Replacements in a nanobody against a DUF3077 domain-containing protein from Pseudomonas

Target, a DUF3077 domain-containing protein from Pseudomonas (possibly one domain of it): MTDIAFLPEEAKQRWRDLTHAMAIMGLGHLARLYGQLEGYIMALLDFGRVTAPQGKQLLKAAADLFAQCRSEYLKHKQKPRRHIAGAVGERIEQSQRRSQRVC
Starting nanobody, the first baseline: QVQLVESGGGLVQPGGSLRLSCAASGFTISKYFMSWVRQAPGEGFEWVSSILSNGSTYDGDSAKGRFTTSRDDAKNTLYLQMSNLQPEDTGVYYCATVGSETISSLRISWGQGTQVTVSS

Co-folded model of the target and the binder:
């Protein structure tokens, strides 16, 4: 598992926003959101806010997430209605077990 | 532990309005990407709208012009104001957030959902 604790707090928030958006907003937004995330990571590298190994780790994680989300969305593509990654075809269980691994 | 409880659903006539609430506990909603999704009977989930940690909102095609997502940080509660409801809006509405903060292992958490039925 990869921990983002090394990121500045504002970068953690941006990472969470973009990765969560990739997982929920549908196939039509996925490439644009991935591009935003990749560009943000490259900016962190350019301005020395992360080390080269950290940046490489983040870029790989972003690319892996993109591939996973794209695969999930494509499994459930049928009609014009959008589907969220990891949630298509599955119901949330009752009580405190209401979570689902996505991507 | 993260908990999300949706409420405010009900039966309304076409053209009516509802306000949905999602009470969150175990985390601070203003730090996270929060979303509304819905599921019609026999169909998959559809993304409705989202609010980013900075307060900016994104709306899906079905929500544009009719639904407004907002939050009350003091109450740790997410809202969906729905207007001009149509039968196609019928379904179970869920609020969603992340249940895990690892880079490679995202978990989306949802509440129990609240039923919205639009019928004359």
């Amino acid at each position: 598992m990869t921990d983002i604790a090394f990121l500045p707090e504002e970068a953690k928030q941006r990472w969470r926003d973009l990765t969560h958006a990739m997982a929920i907003m549908g196939l039509g937004h996925l490439a644009r959101l991935y591009g935003q995330l990749e560009g943000y990571i490259m900016a962190l590298l350019d301005f020395g806010r992360v080390t080269a190994p950290q940046g490489k780790q983040l870029l790989k994680a972003a690319a892996d997430l993109f591939a996973q989300c794209r695969s999930e969305y494509l499994k459930h593509k049928q009609k014009p209605r959008r589907h969220i990654a990891g949630a298509v075809g599955e119901r949330i269980e009752q009580s405190q077990r209401r979570s689902q691994r996505v991507c | 532990q993260v908990q999300l409880v949706e409420s405010g659903g009900g039966l309304v006539q076409p053209g009516g309005s509802l306000r949905l609430s999602c009470a969150a506990s175990g985390f601070t909603i203003s730090k996270y990407f929060m979303s509304w999704v819905r599921q019609a009977p026999g169909e998959g989930f559809e993304w409705v709208s989202s609010i980013l940690s900075n307060g900016s909102t994104y709306d899906g095609d079905s929500a544009k012009g009719r639904f407004t997502t907002s939050r009350d940080d003091a109450k740790n509660t997410l809202y969906l104001q729905m207007s001009n409801l149509q039968p196609e809006d019928t379904g179970v509405y869920y609020c969603a957030t992340v249940g895990s903060e690892t880079i490679s292992s995202l978990r989306i958490s949802w509440g129990q959902g609240t039923q919205v039925t639009v019928s004359s």

Residues are numbered straight along each chain, not by an antibody scheme. All structures and all effects on binding described here are computed predictions; none has been measured.

The site is built around a target helix that presents Arg14, Arg16 and Asp17, then His20, Ile24 and Met25 further along. Beside it lie the target's N-terminal segment, from Met1 to Ala5, a loop around Ile84, and the C-terminal tail ending in Arg101 and Val102. The surface therefore mixes charged and greasy patches.

In the starting nanobody, CDR1 places Tyr32 against target Arg16 and Phe33 across Asp17, His20, Ala21, Ile24 and Met25. In CDR2, Leu52 and Ser53 both meet Asp17. CDR3 reaches His20 with Val98, the N-terminal segment with Ile103, and the C-terminal tail with Ile108. Framework residues Val37, Phe45 and Trp110 gather around Ile84.

1. The first variant, p.Ile108Glu/p.Ser109Leu, changes two neighbours near the end of CDR3. It is predicted to impair binding, and the baseline stands. In the baseline, Ile108 covers target Val102 and shares a backbone-to-backbone hydrogen bond with Gln100, while Ser109 only grazes the tail. With the replacements, the model cannot place the complex reliably. A likely reason is that Glu108 brings a charge to a spot where a greasy side chain had met Val102.

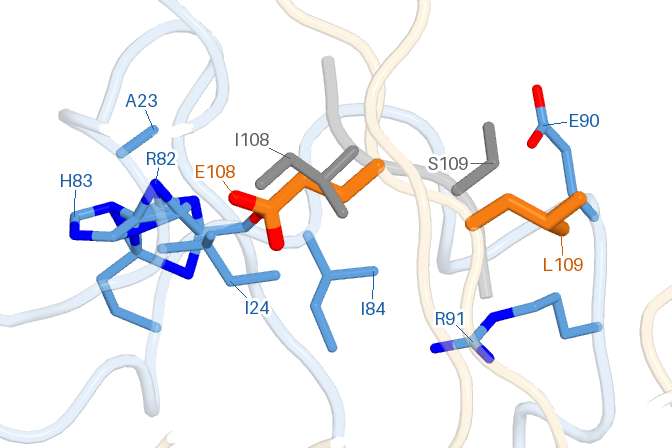
Close-up of p.Ile108Glu/p.Ser109Leu, with the old side chains gray, the new ones orange and target residues, including Ile24, His83 and Ile84, blue. Each close-up shows one of several predicted models, with close polar atoms joined by dashes; only those that persist from model to model count as bonds in the text.

2. The next variant is p.Ile103Lys/p.Arg107Ile, also in CDR3. It ranks worse than the baseline and is not kept. Ile103 starts out nestled among target Thr2, Asp3, Ile4, Trp15 and Ala61, with a backbone pairing to Thr2; Lys103 reaches only Met1. Arg107 brushes the target's tail, and Ile107 has no lasting contact. The binder shifts, and new contacts from Ser104 to Thr2 and Ser105 to Met1 do not make up the difference. Lysine's charge is probably a poor substitute for isoleucine in this largely greasy pocket.

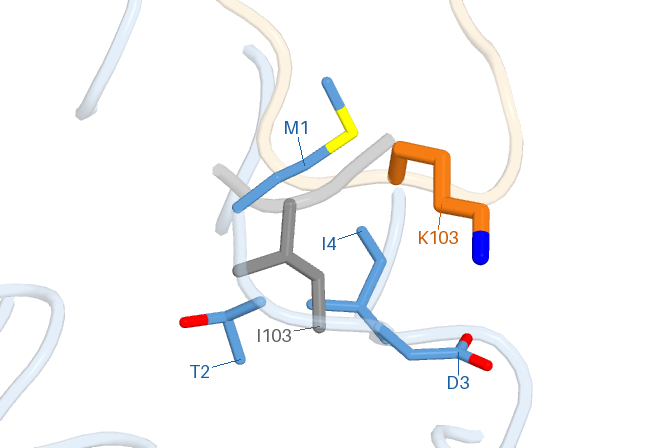
Close-up of p.Ile103Lys, with the old binder laid onto the new pose, beside target Met1, Thr2, Asp3 and Ile4.

3. Variant p.Tyr32Glu/p.Ser100Gly/p.Thr102Tyr combines one CDR1 replacement with two in CDR3. Predicted affinity rises, and all three replacements enter the baseline. Tyr32 had rested on target Arg16, whereas Glu32 makes only slight contact with Asp17 and His20. Gly100 gains a hydrogen bond from its backbone to His20, where Ser100 had no lasting contact. Thr102 had skimmed Thr2; Tyr102 now covers Met1, Thr2 and Asp3, although Ile103 gives up Thr2 as the pose shifts. The broad aromatic ring of Tyr102 may well help, but the three effects cannot be separated.

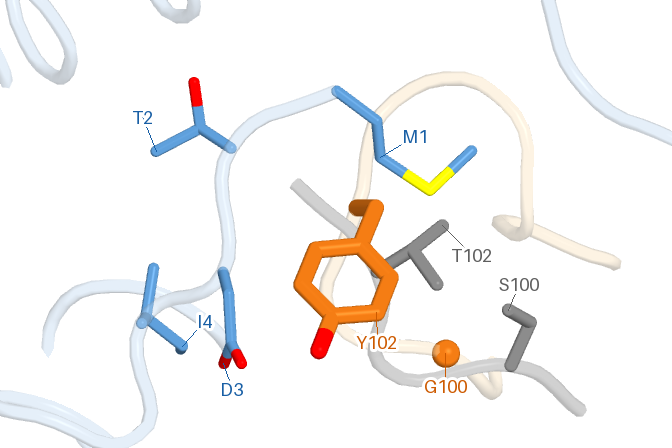
Close-up of p.Thr102Tyr and p.Ser100Gly beside target Met1, Thr2, Asp3 and Ile4.

4. Variant p.Gly100Phe/p.Tyr102Phe/p.Ile103Phe puts three phenylalanines into CDR3. It is expected to hurt binding, so the baseline is unchanged. Phe100 loses the backbone bond to target His20, Phe102 keeps only a light touch on Met1, and Phe103 leaves Leu65 without finding another partner. Elsewhere, Glu101 loses its salt bridge with Arg16 and Trp110 loses Arg98. Three large rings in one short stretch are probably hard to accommodate against this surface.

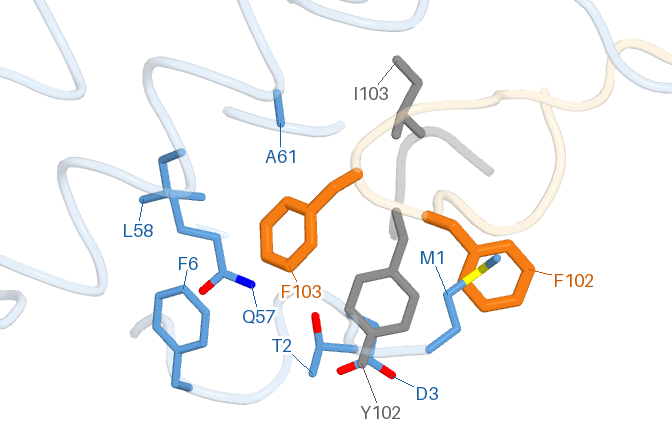
Close-up of p.Ile103Phe and p.Tyr102Phe among target residues including Met1, Ile4, Phe6, Leu58 and Ala61.

5. Variant p.Ser50Leu/p.Val98Met enlarges one side chain in CDR2 and one in CDR3. It is predicted to diminish binding by a large margin, and neither replacement is kept. Ser50 makes slight contact with target Met25, while Val98 sits on His20 and also bonds to it through its backbone. The model gives no dependable arrangement for the variant. Both new side chains are bulkier, so crowding is a reasonable suspicion, though it cannot be assigned to either position.

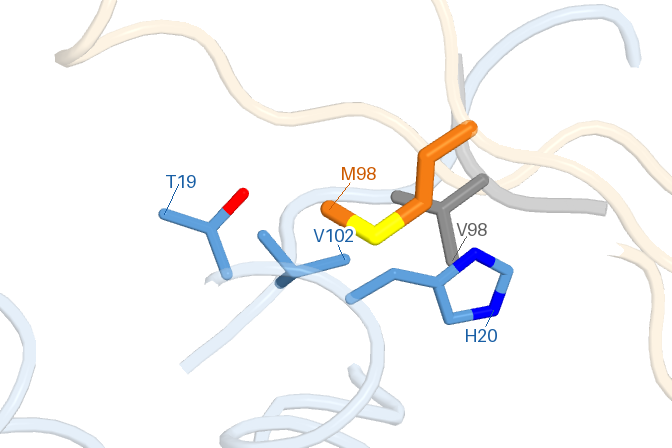
Close-up of p.Val98Met beside target Thr19, His20 and Val102.

6. Variant p.Phe33Asp/p.Gly100Glu introduces two acidic residues, one in CDR1 and one in CDR3. Predicted affinity falls sharply, and the baseline remains. Phe33 spans target Asp17, His20, Ala21, Ile24 and Met25, and Gly100 supplies a backbone hydrogen bond to His20. Neither contact can be confirmed in the variant, whose docking is unreliable. Asp33 probably suits this place badly, because it offers a negative charge to Asp17 and gives up the aromatic surface.

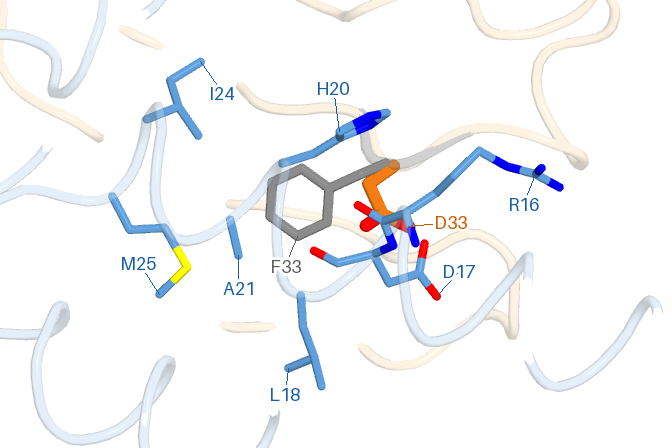
Close-up of p.Phe33Asp, with the variant laid onto the earlier design's pose, beside target Asp17, His20, Ala21, Ile24 and Met25.

7. Variant p.Gly100Tyr/p.Ile108Val alters two CDR3 positions. It ranks worse, and the baseline is retained. Tyr100 exchanges the backbone bond to target His20 for a hydrogen bond and broad contact with Trp15. Val108 still covers Val102 but loses Ile24 and the backbone pairing with Gln100. The shifted pose adds contacts from Val2 and Arg107 to the target's tail, yet Phe33 leaves Met25 and Glu101 loses its salt bridge with Arg16. Valine's smaller side chain, covering less greasy surface, may be part of the cost.

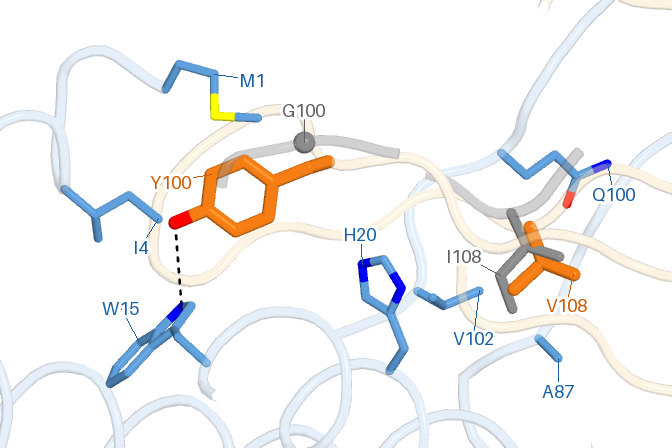
Close-up of p.Ile108Val and p.Gly100Tyr among target residues including Trp15, His20, Gln100 and Val102.

8. Variant p.Val98Thr/p.Gly100Tyr again works within CDR3. It is predicted to impair binding and is set aside. Thr98 still rests on target His20 but without the backbone hydrogen bond, and Tyr100 merely skims Arg16 after losing its own backbone bond to His20. Arg107 gains Gln100, while Tyr58 leaves Met25 and Trp110 leaves Arg98. Tyrosine is far larger than glycine, so it probably displaces the loop.

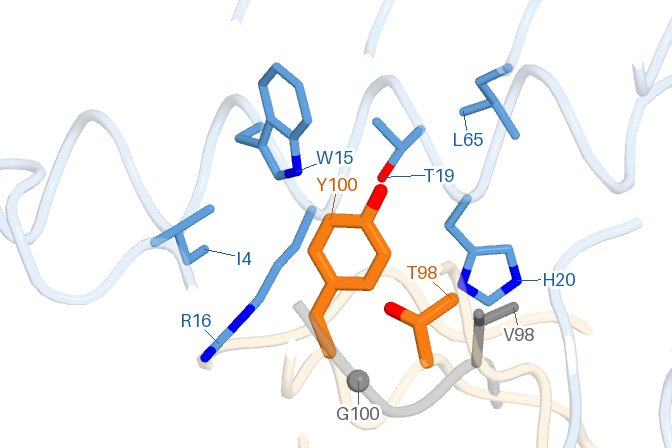
Close-up of p.Gly100Tyr and p.Val98Thr among target residues including Trp15, Arg16, Thr19 and His20.

9. Variant p.Phe33Pro/p.Leu52Glu pairs a CDR1 replacement with one in CDR2. It is predicted to improve binding, and both changes join the baseline. Pro33 keeps target Asp17 and His20 and adds Arg16, but gives up Ala21, Ile24 and Met25. Leu52 had touched only Asp17; Glu52 stays there, close to a like charge, and forms a salt bridge with Arg14. Ser35 also gains a hydrogen bond to His20, while Glu101 loses its salt bridge with Arg16. The new pairing of opposite charges at Arg14 is a plausible contributor, although the share due to Pro33 is unknown.

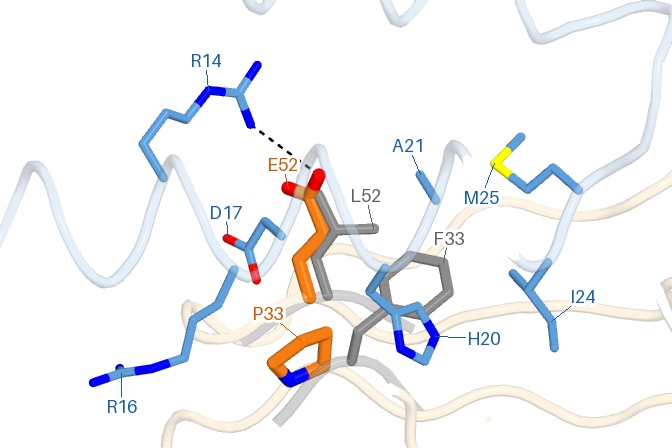
Close-up of p.Phe33Pro and p.Leu52Glu among target residues including Arg14, Arg16, Asp17 and His20.

10. Variant p.Glu32Asn/p.Glu52Gly removes one acidic residue from CDR1 and one from CDR2. It ranks worse than the baseline, which keeps both glutamates. At position 32 little changes, since both Glu and Asn only graze target Arg16. Gly52 loses the salt bridge with Arg14 and most of the contact with Asp17, while Tyr58 regains Met25. The lost charge pairing is the likelier cause.

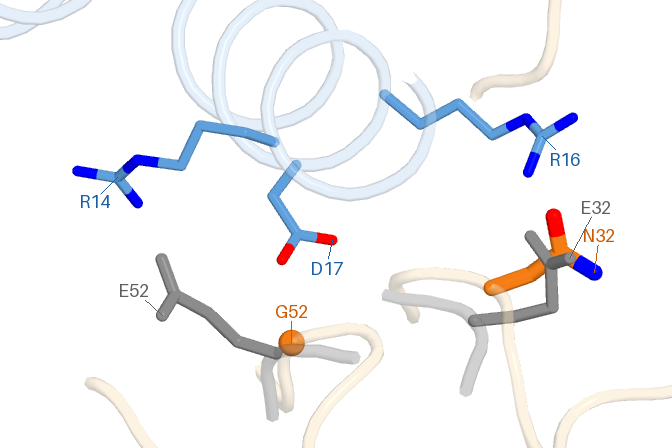
Close-up of p.Glu52Gly and p.Glu32Asn beside target Arg14, Arg16 and Asp17.

11. Variant p.Ser53Met/p.Leu106Asn changes CDR2 and CDR3. It is predicted to diminish binding strongly, and the baseline stands. Ser53 hydrogen-bonds to target Gln13 and Asp17, with its backbone also bonding to Asp17; Met53 has no lasting contact. Leu106 rests on Leu65, whereas Asn106 bonds to Gln36 in a different overall pose. Methionine has no hydroxyl with which to replace serine's polar contacts, which may explain part of the loss.

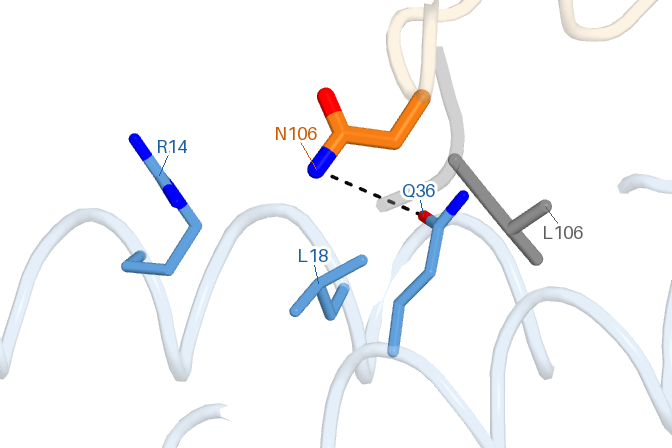
Close-up of p.Leu106Asn, with the old binder laid onto the new pose, beside target Arg14, Leu18 and Gln36.

12. Variant p.Lys31Thr/p.Ile103Gly trims side chains in CDR1 and CDR3. Predicted affinity is essentially unchanged, and the replacements are not carried forward. Lys31 only grazes target Gln13, and Thr31 does not hold even that. Gly103 abandons Thr2, Ile4, Trp15 and Ala61 altogether. Val98 also loses its backbone bond to His20 and Tyr102 leaves Met1, while Ile108 gains Ala23. The contacts do not explain how so much can be lost at so little predicted cost.

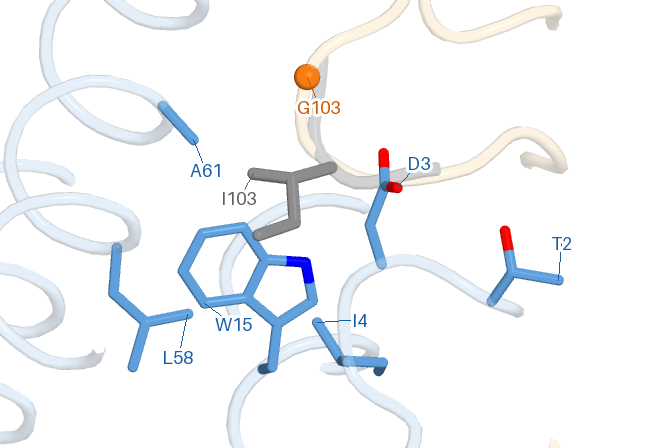
Close-up of p.Ile103Gly among target residues including Thr2, Ile4, Trp15 and Ala61.

13. Variant p.Pro33Ser/p.Ser50Asn/p.Thr97Trp touches all three CDRs. It is expected to hurt binding, and the baseline is unchanged. Ser33 gains a hydrogen bond to target Asp17 and keeps His20 but leaves Arg16. Asn50 settles on Met25, where Ser50 had made light contact with His20, Ile24 and Met25. Trp97, like Thr97, barely meets His20, so its large aromatic side chain seems to find little use here. Trp110 gains Val88 and Ile103 loses Ile4, but no single replacement can be blamed.

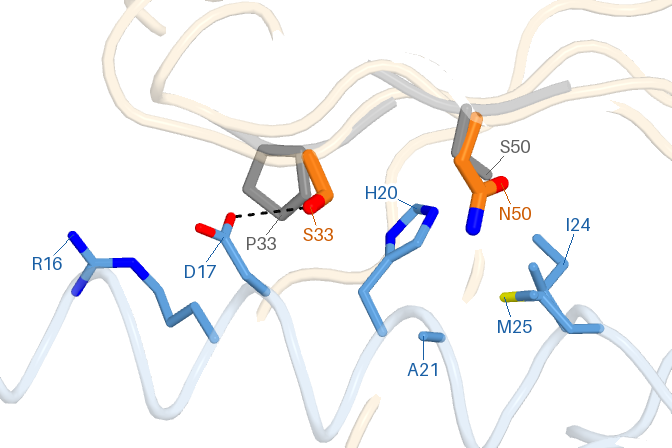
Close-up of p.Pro33Ser and p.Ser50Asn among target residues including Arg16, Asp17, His20 and Met25.

14. Variant p.Ser35Thr/p.Ser105Lys changes CDR1 and CDR3. It ranks far worse, and both serines stay. Thr35 retains the hydrogen bond to target His20 and the contact with Ile24. Ser105 has no lasting contact, while Lys105 lies on Met1 and Arg101. Several contacts appear elsewhere, including a salt bridge from Glu101 to Arg16, though Val37 leaves Ile24. Repulsion between the positive charges of Lys105 and Arg101 is a plausible cause.

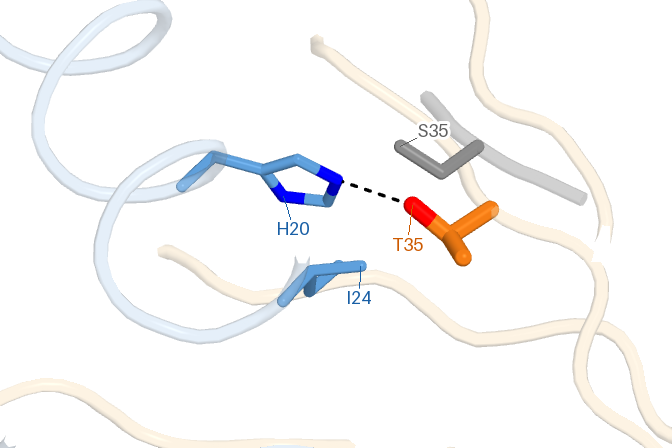
Close-up of p.Ser35Thr beside target His20 and Ile24.

15. Variant p.Pro33Val/p.Tyr102Trp/p.Leu106Ala has one replacement in CDR1 and two in CDR3. Predicted affinity falls heavily, so none is retained. Pro33 lies against target Arg16, Asp17 and His20, Tyr102 against Met1 and Thr2, and Leu106 against Leu65. The model offers no trustworthy placement for the three new side chains. None brings a charge, and the contacts leave the cause open.

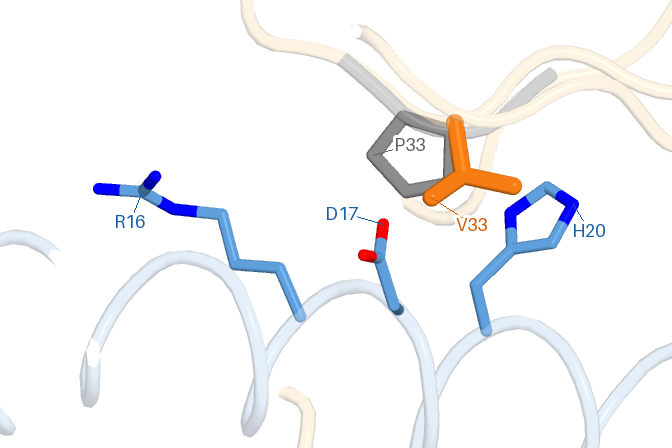
Close-up of p.Pro33Val, with the variant laid onto the earlier design's pose, beside target Arg16, Asp17 and His20.

16. Variant p.Glu32Gln/p.Ser35Thr/p.Glu52His makes two replacements in CDR1 and one in CDR2. It is predicted to impair binding severely, and the baseline holds. Gln32 grazes target Arg16 just as Glu32 does. Thr35 stays on His20 but loses the hydrogen bond and Ile24. His52 remains against Asp17 without the salt bridge to Arg14. New contacts from Lys31, Tyr58 and Ile103 do not compensate. Losing the negative charge opposite Arg14 probably matters, though Thr35 may contribute too.

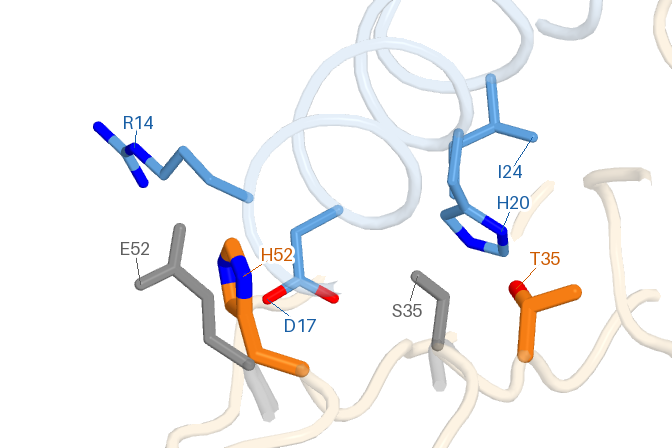
Close-up of p.Ser35Thr and p.Glu52His beside target Arg14, Asp17, His20 and Ile24.

17. Variant p.Ser53Asn/p.Arg107Tyr changes CDR2 and CDR3. It is expected to hurt binding badly, and it is not adopted. Ser53 holds target Gln13 and Asp17 through hydrogen bonds, while Arg107 lightly touches Glu93, Ser99 and Arg101. No reliable pose emerges for the variant. Asparagine can also form hydrogen bonds, so lost polarity alone is not an adequate explanation, and the contacts do not supply another.

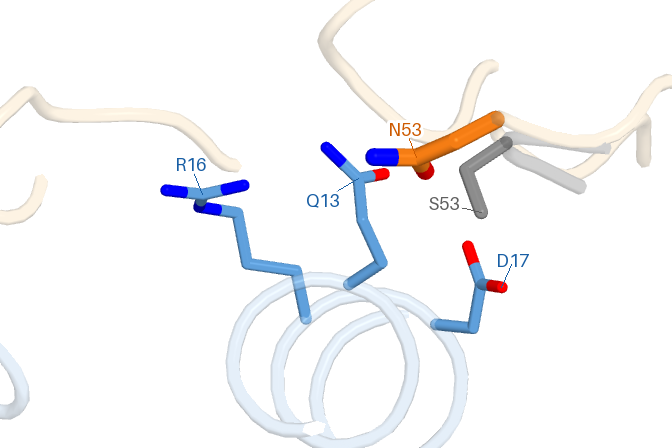
Close-up of p.Ser53Asn, with the variant laid onto the earlier design's pose, beside target Gln13, Arg16 and Asp17.

18. Variant p.Val98Pro/p.Leu106Pro places two prolines in CDR3. It is predicted to boost binding, and both enter the baseline. Pro98 keeps target His20 and gains Arg16, but loses Ala23 and the backbone bond to His20. Pro106 trades Leu65 for slight contact with Arg16, Thr19 and Val102. In the shifted pose, Glu32 settles on Arg16, and the backbones of Gly99 and Glu101 hydrogen-bond to it. Ile103 loses Thr2, and Tyr102 leaves Met1. Better polar company for the charged Arg16 may explain the gain, but the two prolines cannot be credited separately.

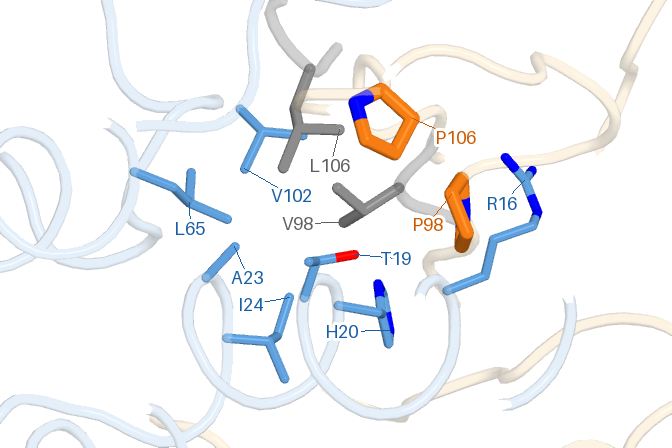
Close-up of p.Leu106Pro and p.Val98Pro among target residues including Arg16, Thr19, His20 and Leu65.

This last variant is the overall best, and it is predicted to bind far better than the starting nanobody.

Final nanobody: QVQLVESGGGLVQPGGSLRLSCAASGFTISKEPMSWVRQAPGEGFEWVSSIESNGSTYDGDSAKGRFTTSRDDAKNTLYLQMSNLQPEDTGVYYCATPGGEYISSPRISWGQGTQVTVSS

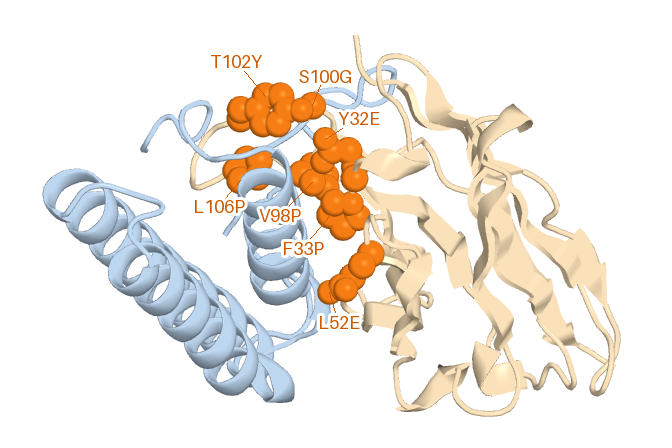
The whole final complex, with the target pale blue, the binder pale orange and the side chains that differ from the start shown as orange spheres.

What this target wants from a binder, as far as the predictions go, is first an answer to its charged helix. They favor Glu52 in CDR2, opposite target Arg14, and Glu32 in CDR1, which forms a salt bridge with Arg16 in the final model. Variants that neutralize both rank worse. Ser53 should stay: it bonds to Asp17, and both Met and Asn there accompany large losses. Ser35, which bonds to His20, is also best left alone, since threonine appears in two heavily weakened variants.

At position 33, the predictions favor compact, uncharged proline. Aspartate is a poor prospect beside Asp17, and serine and valine also appear only in weaker variants. In CDR3, proline is favored at 98 and 106, and glycine at 100, where Phe, Tyr and Glu all accompany losses. Tyr102 reaches the N-terminal side of the site, and neither Phe nor Trp replaces it successfully in the combinations tried. Ile108 pairs with Gln100 through its backbone, and neither Glu nor Val improves on it.

Position 103 is less clear: Lys and Phe accompany losses, yet Gly comes out level. Near Arg101, an added lysine is best avoided. Arg107 is worth keeping for now, although its contacts do not show why. Framework residues Val37, Phe45 and Trp47 cover Ile84, Ile24 and Met25, but no replacement tests them. Every variant here changes at least two residues, so each of these preferences belongs to a combination and would be worth testing alone.